Researcher: Which surface of the RNA-binding protein KhpA does the nanobody cover?
Target sequence: MKELVTFIARTLAEEPEEVEVHAAEDHVIELRLAPDDVGRIIGRRGKTAKAIRTLLAVGGDGWDLDIAGHGEDDEDEDGDVDEDDRD
Starting nanobody: QVQLVESGGSLVQPGGSLRLSCAASGRISSSYHVGWFRQAPGKEREFVAAIRWSSGSTNYADSAKGRFTLSRDNTKNTVYLQMNSLKPDDTAVYYCAAGELITPGLGAEYVAYWGQGTQVTVSS

Here is the predicted structure of the unmutated complex.
């Protein structure tokens, strides 16, 4: 699954060398790419990303997809209270 | 298929507080962001705040920082926007939004799911 996401993302990206794909512990494929490529991989109304998720679902292992640009993840700098850590 | 239902919009005085809720029906991907946009009359819909479902990490528009707090309740599939120190400029329809990535730099056109909106009016 990781390799499929990598192939798709590099095919769509204008900076394919910036594409990074990692399989995280909780069945999440983390896709990181150049900030200017994020919109290409998501697509209007999320349609491209939904298609990628459909392909992952065919694999049957319940992989989720997490898309972000490099440095865009968790960028809140105001020191907000985080109340959802009680899993 | 996800449906988003907002509630909590009301008329409040300047300086007042209000808490908006967005209940999601259906399964929310752990990787999705859920958050809020708002639209004042005659303006484009603008980002307010979003939370990454898996980590609980939040991101705020400059206009919301220090005054608004976004939180979630995983047991109810609900996101809350606590709005304090409200100003007349905060008057808008507030829309719940969900999608792969919701940040100040990524426009509303990439949002996958929208709620119906809830009206917030700040007036003396």
């Amino acid at each position: 699954m990781k390799e499929l996401v990598t192939f798709i993302a590099r095919t769509l990206a204008e900076e394919p060398e910036e594409v990074e794909v990692h399989a995280a512990e909780d069945h999440v494929i983390e896709l990181r790419l150049a900030p200017d490529d994020v919109g290409r991989i998501i697509g209007r109304r999320g349609k491209t990303a939904k298609a990628i998720r459909t392909l992952l679902a065919v694999g049957g292992d319940g992989w989720d997809l997490d898309i972000a640009g490099h440095g865009e993840d968790d960028e809140d700098e105001d020191g907000d209270v985080d109340e959802d850590d009680r899993d | 298929q996800v449906q988003l239902v907002e509630s909590g919009g009301s008329l409040v005085q300047p300086g007042g507080s209000l808490r908006l809720s967005c209940a999601a029906s259906g399964r929310i991907s752990s990787s999705y962001h859920v958050g809020w946009f708002r639209q004042a009359p005659g303006k484009e819909r603008e980002f307010v705040a979003a939370i990454r479902w898996s980590s609980g990490s939040t991101n705020y528009a400059d206009s919301a920082k220090g005054r608004f707090t976004l939180s979630r309740d995983n047991t109810k599939n609900t996101v809350y926007l606590q709005m304090n120190s409200l100003k007349p400029d905060d008057t808008a329809v507030y829309y719940c939004a969900a999608g792969e990535l919701i940040t100040p730099g990524l426009g509303a056109e990439y949002v996958a799911y929208w709620g119906q909106g809830t009206q917030v009016t700040v007036s003396s």

Modeller: The site spans helical residues from V38 to R53, including the G43 to G46 loop, and a neighbouring strand from D64 to A68. Numbering is sequential along each chain, with no antibody scheme. Every structure and outcome here is predicted, and no binding has been measured.

Researcher: In the first trial, is binding worse or better with S29→D in CDR1?

Modeller: Predicted to be worse. Neither version settles into a reliable pose, so contacts cannot say why. The starting design remains the current lead.

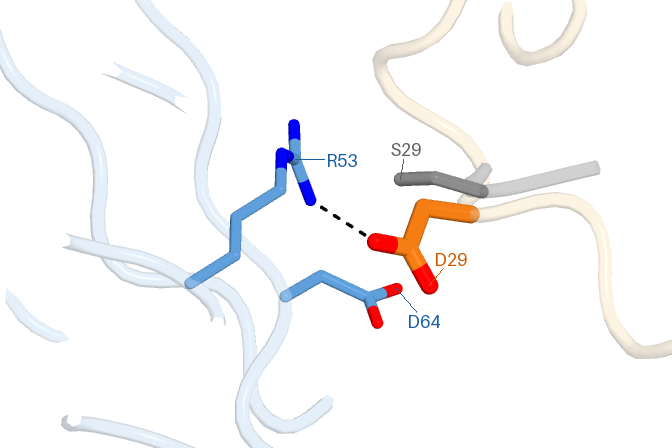
S29→D near the target's R53 and D64, with the old side chain gray, the new one orange and target residues blue. Each close-up shows one of several predicted models, with close polar atoms joined by dashes; the discussion ignores those that don't recur across predictions.

Researcher: Would a variant with S30→G in CDR1 and I51→T in CDR2 beat the current lead?

Modeller: Most likely, yes, and both swaps carry forward. A credible pose appears, with G30 grazing the target's D64 and T51 making no lasting contact. Glycine may let the loop bend more easily, but neither swap can be credited alone.

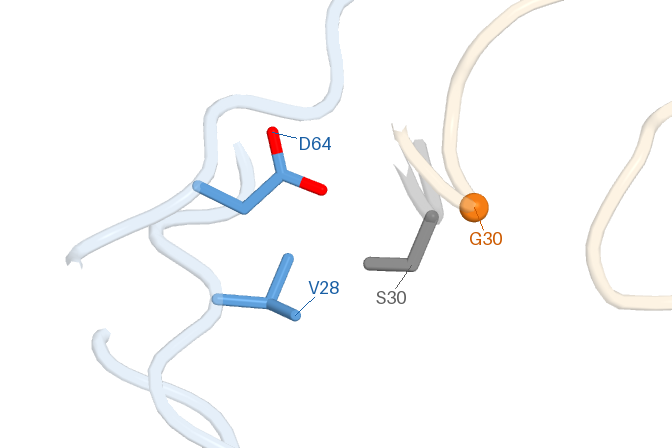
S30→G with the target's V28 and D64.

Researcher: How does S55→Q in CDR2 look for binding?

Modeller: Unremarkable, with predicted binding about the same, so it is dropped. Neither side chain holds on to the target. Elsewhere, the binder's R52 gains a salt bridge to the target's D73, while its S31 loses a hydrogen bond to the target's L65 backbone, which may offset it.

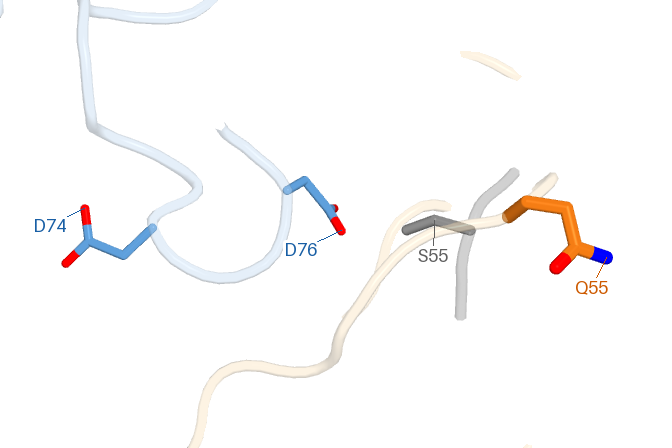
S55→Q with the target's D74 and D76.

Researcher: Does S55→G, with E100→Q and A112→Q in CDR3, damage the interface?

Modeller: Yes, binding likely suffers badly, and no dependable pose remains. In the current lead, E100 rests against the target's I42, A49 and I67 and forms a salt bridge with its R53, while the backbone of A112 hydrogen-bonds to the target's K50. Glutamine keeps glutamate's shape without its charge, so the salt bridge is a suspect, though any of the swaps could contribute.

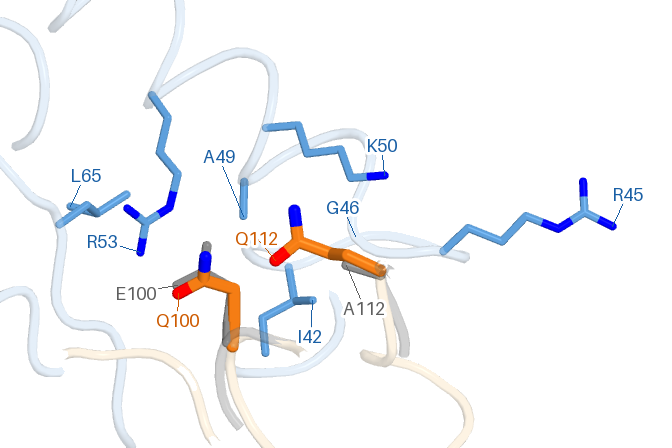
E100→Q and A112→Q laid onto the earlier pose, near the target's I42, K50 and R53.

Researcher: If the binder carried S29→W, E100→Y and V111→D, would binding get stronger?

Modeller: No, it is predicted to weaken sharply, leaving the pose uncertain. S29 hydrogen-bonds to the target's D64 in the current lead, and V111 skims its R45 and G46. Bulky rings now replace both that serine and the acid paired with R53. Crowding or lost charge could be responsible.

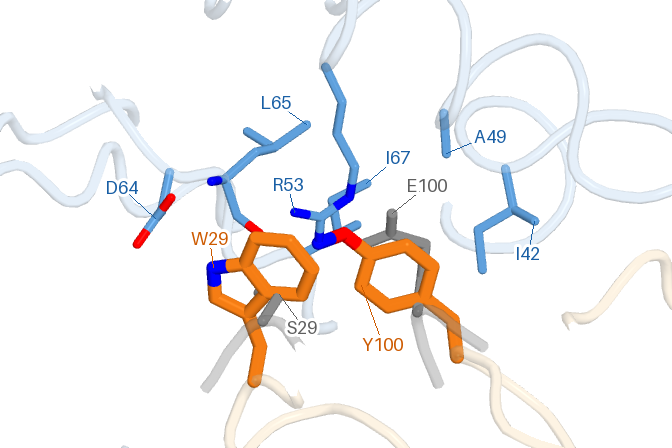
E100→Y and S29→W with the target's I42, R53 and D64.

Researcher: Is binding worse or better with Y110→H in CDR3?

Modeller: Neither; the prediction hardly moves, and tyrosine stays. It lies against the target's G39, I42 and G43. Histidine keeps the G39 contact and hydrogen-bonds to the backbones of G39 and G43. Glycines leave the backbone accessible, so polar bonds plausibly make up for lost packing.

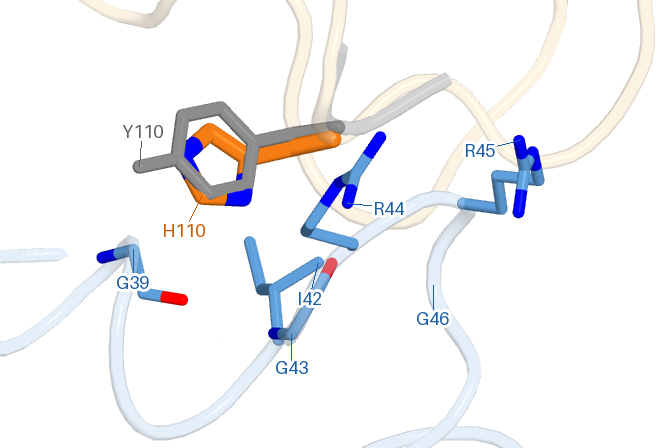
Y110→H with the target's G39, I42 and G43.

Researcher: Would a V111→I variant beat the current lead?

Modeller: Probably not; they'd be even, so valine stays. Both side chains only brush the target's R45 and G46, and the added carbon seems to find nothing to fill.

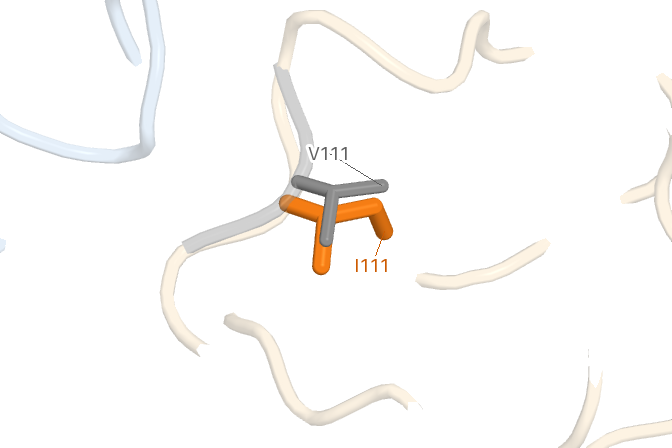
V111→I, with no target residue close enough to be drawn.

Researcher: How do E100→L, Y110→A and A112→E look together?

Modeller: Very poor; predicted binding drops steeply and the pose becomes unreliable. Leucine cannot pair with the target's R53, alanine gives up the ring that covers its G39, I42 and G43, and glutamate alters the residue whose backbone meets its K50. Their separate effects are unknown.

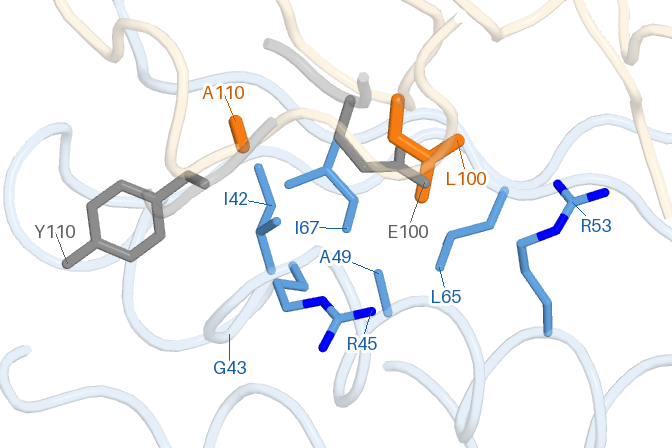
E100→L and Y110→A with the target's I42, G43 and R53.

Researcher: Does S31→D in CDR1 damage the interface?

Modeller: Yes, binding likely suffers greatly, with no trustworthy pose left. S31 hydrogen-bonds to the target's L65 backbone and sits against its D66. Aspartate cannot donate a hydrogen bond as that hydroxyl can, and it brings negative charge to a strand already carrying D64 and D66. Repulsion is a reasonable inference.

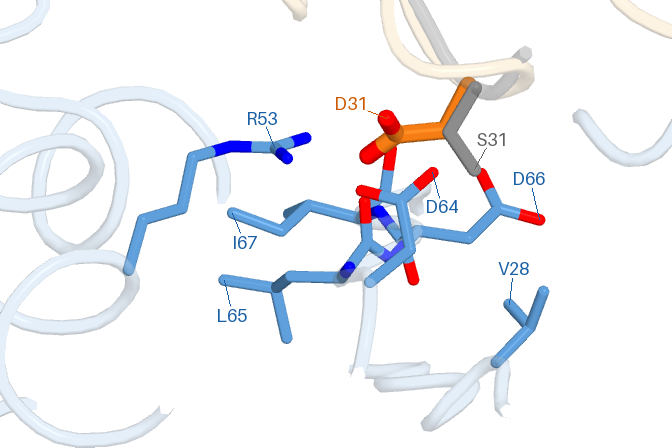
S31→D laid onto the earlier pose, near the target's D64, L65 and D66.

Researcher: With Y32→H in CDR1, R52→K in CDR2 and E100→D, would binding get stronger?

Modeller: Yes, it is predicted to get much stronger, and all three join the current lead. The contacts say little about why. H32 leans on the target's R53 as tyrosine did. K52, like arginine, forms a salt bridge with the target's D66 while lying near its positive R32. D100 keeps the R53 salt bridge and the packing on I42, A49 and I67. The binder's S31 even loses its bond to the L65 backbone. Smaller side chains with similar chemistry may fit more snugly, but no single swap earns the credit.

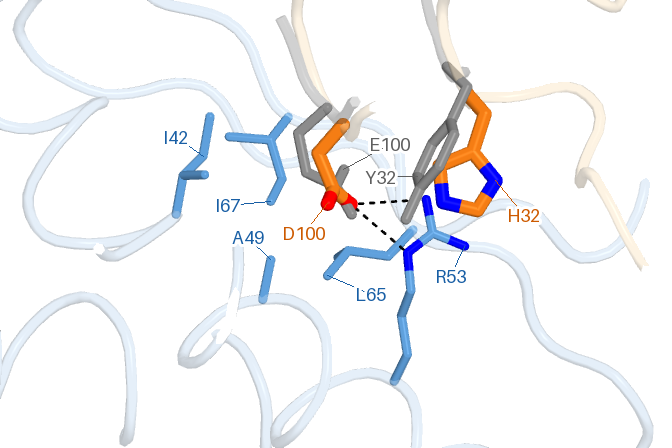
E100→D and Y32→H with the target's I42, A49, R53 and I67.

Researcher: Is binding worse or better with Y113→W in CDR3?

Modeller: Better in the prediction, so tryptophan is kept. Both rings lie against the target's K50. The broader indole probably covers more of the lysine's hydrocarbon stem and may interact favorably with its charge.

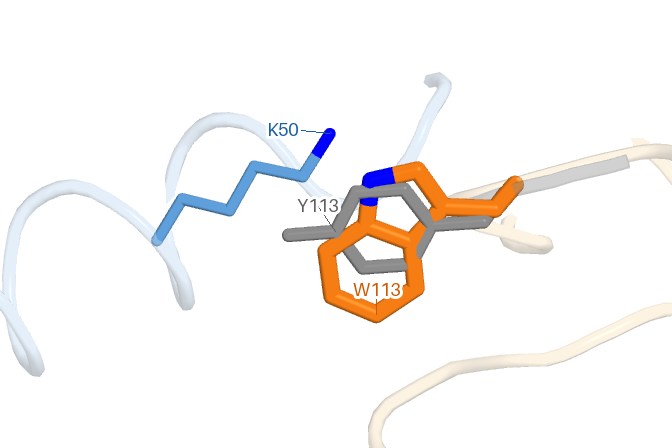
Y113→W with the target's K50.

Researcher: Would a variant with S29→E and Y110→T beat the current lead?

Modeller: Probably not; they'd be about level, so neither is kept. S29 hydrogen-bonds to the target's R53 and D64, whereas glutamate loses those bonds and puts like charge near D64. T110 still packs against the target's G39 and I42, and trades the G43 contact for a hydrogen bond between its backbone and that of G46. The binder's W113 also slips off K50. Gains may mask losses here.

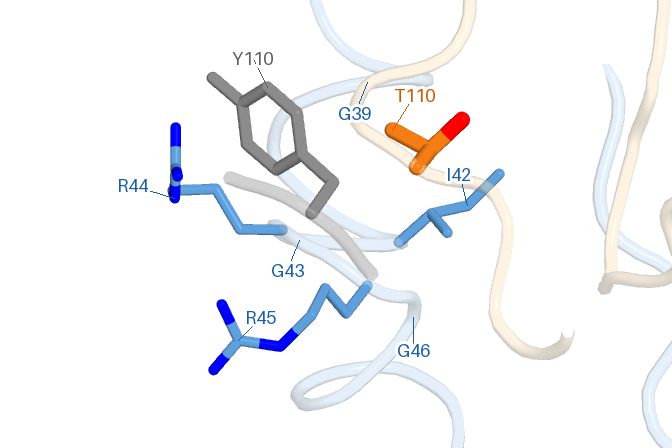
Y110→T with the target's G39, I42, G43 and G46.

Researcher: How does D100→G look for binding?

Modeller: Very poor; modelled binding deteriorates heavily, and no convincing pose survives. Glycine removes the side chain that pairs with the target's R53 and packs against its I42, A49 and I67, and may also loosen CDR3. This lone swap shows that the position matters, though it cannot separate charge from shape.

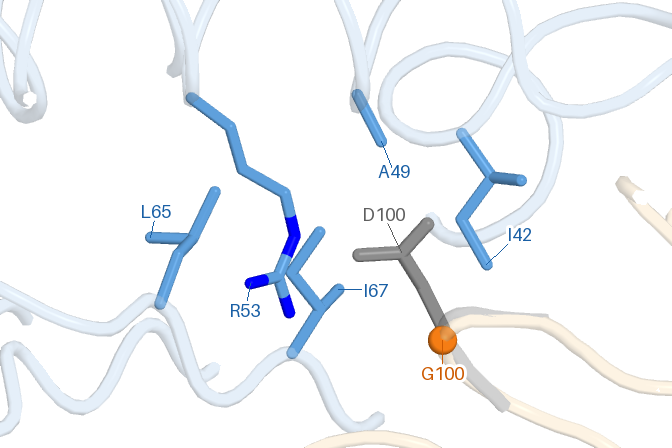
D100→G laid onto the earlier pose, near the target's I42, A49, R53 and I67.

Researcher: Does S31→D with L101→N in CDR3 damage the interface?

Modeller: Yes, binding likely suffers severely. S31 in the current lead hydrogen-bonds to the target's D64 through both backbone and side chain. D31 still packs on the strand, but faces the like charges of D64 and D66. The binder's S29 loses its bond to R53, and its G30 loses a backbone bond to D64. Meanwhile N101, replacing a leucine with only glancing contacts, packs on the target's V38 and hydrogen-bonds to its E72 and I67 backbone, and the binder's T103 meets E72. Given the earlier result for S31→D alone, the aspartate probably outweighs these additions.

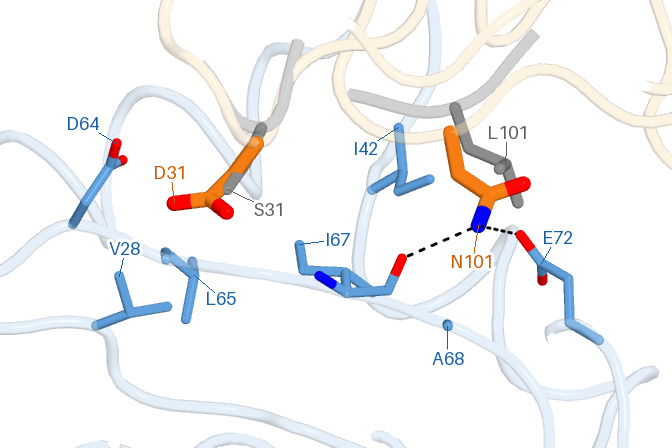
S31→D and L101→N with the target's D64, L65, I67 and E72.

Researcher: If the binder carried S31→N, would binding get stronger?

Modeller: No, it is expected to weaken, so serine stays. Asparagine still hydrogen-bonds to the target's D64 and touches its D66, but the backbone bonds from binder positions 30 and 31 to D64 disappear, as does the bond from S29 to R53. Since asparagine is neutral, size probably matters here as well as charge.

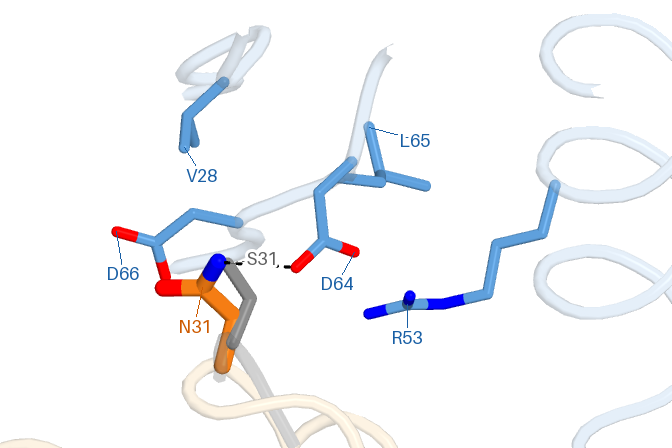
S31→N with the target's R53, D64 and D66.

Researcher: Is binding worse or better with A112→E alone?

Modeller: Worse, by the prediction. Glutamate packs against the target's R45 without forming a salt bridge, and the backbone bond to its K50 goes. The binder's W113 also leaves K50, although its L101 gains packing on the target's I42. The longer side chain seems to shift CDR3 away from the lysine, so alanine stays.

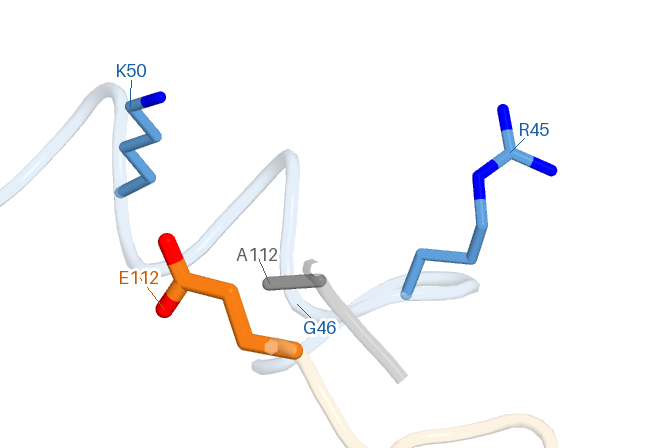
A112→E with the target's R45, G46 and K50.

Researcher: Which design comes out best overall?

Modeller: The one carrying S30→G, Y32→H, I51→T, R52→K, E100→D and Y113→W. It is predicted to bind far better than the start, with a confidently modelled interface.
Final nanobody: QVQLVESGGSLVQPGGSLRLSCAASGRISGSHHVGWFRQAPGKEREFVAATKWSSGSTNYADSAKGRFTLSRDNTKNTVYLQMNSLKPDDTAVYYCAAGDLITPGLGAEYVAWWGQGTQVTVSS

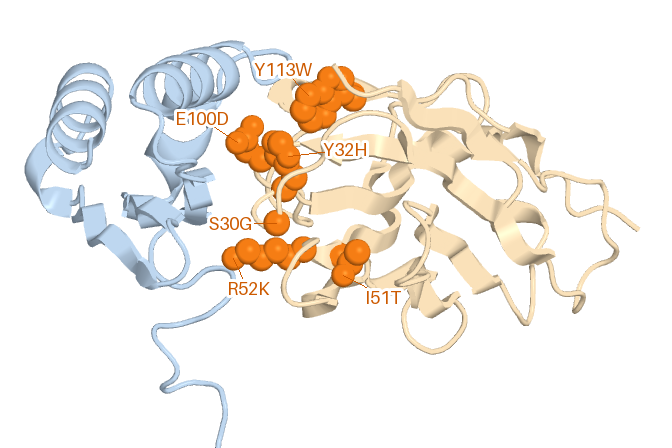
The final complex, with the target pale blue, the binder pale orange and side chains that differ from the start as orange spheres.

Researcher: What does this target want from a binder?

Modeller: The predictions favor an acid at binder position 100, aspartate in the best design, pairing with the target's R53 and resting on I42, A49 and I67. Along the target's acidic strand, they favor a small hydroxyl at 31, with the binder's S29 and G30 also bonding to D64 and a positive residue at 52 meeting D66. The binder's H32 adds packing on R53. At the target's K50, they favor alanine at 112 and a broad aromatic ring at 113.

The binder's L106 touches the target's V38, and its E109 pairs backbone to backbone with R45, though neither is varied. Position 110 covers the target's G39 to G43 and accepts tyrosine or histidine, while 55 and 111 tolerate modest changes. The predictions argue against removing the acid at 100, placing aspartate or even asparagine at 31, and putting glutamate at 112.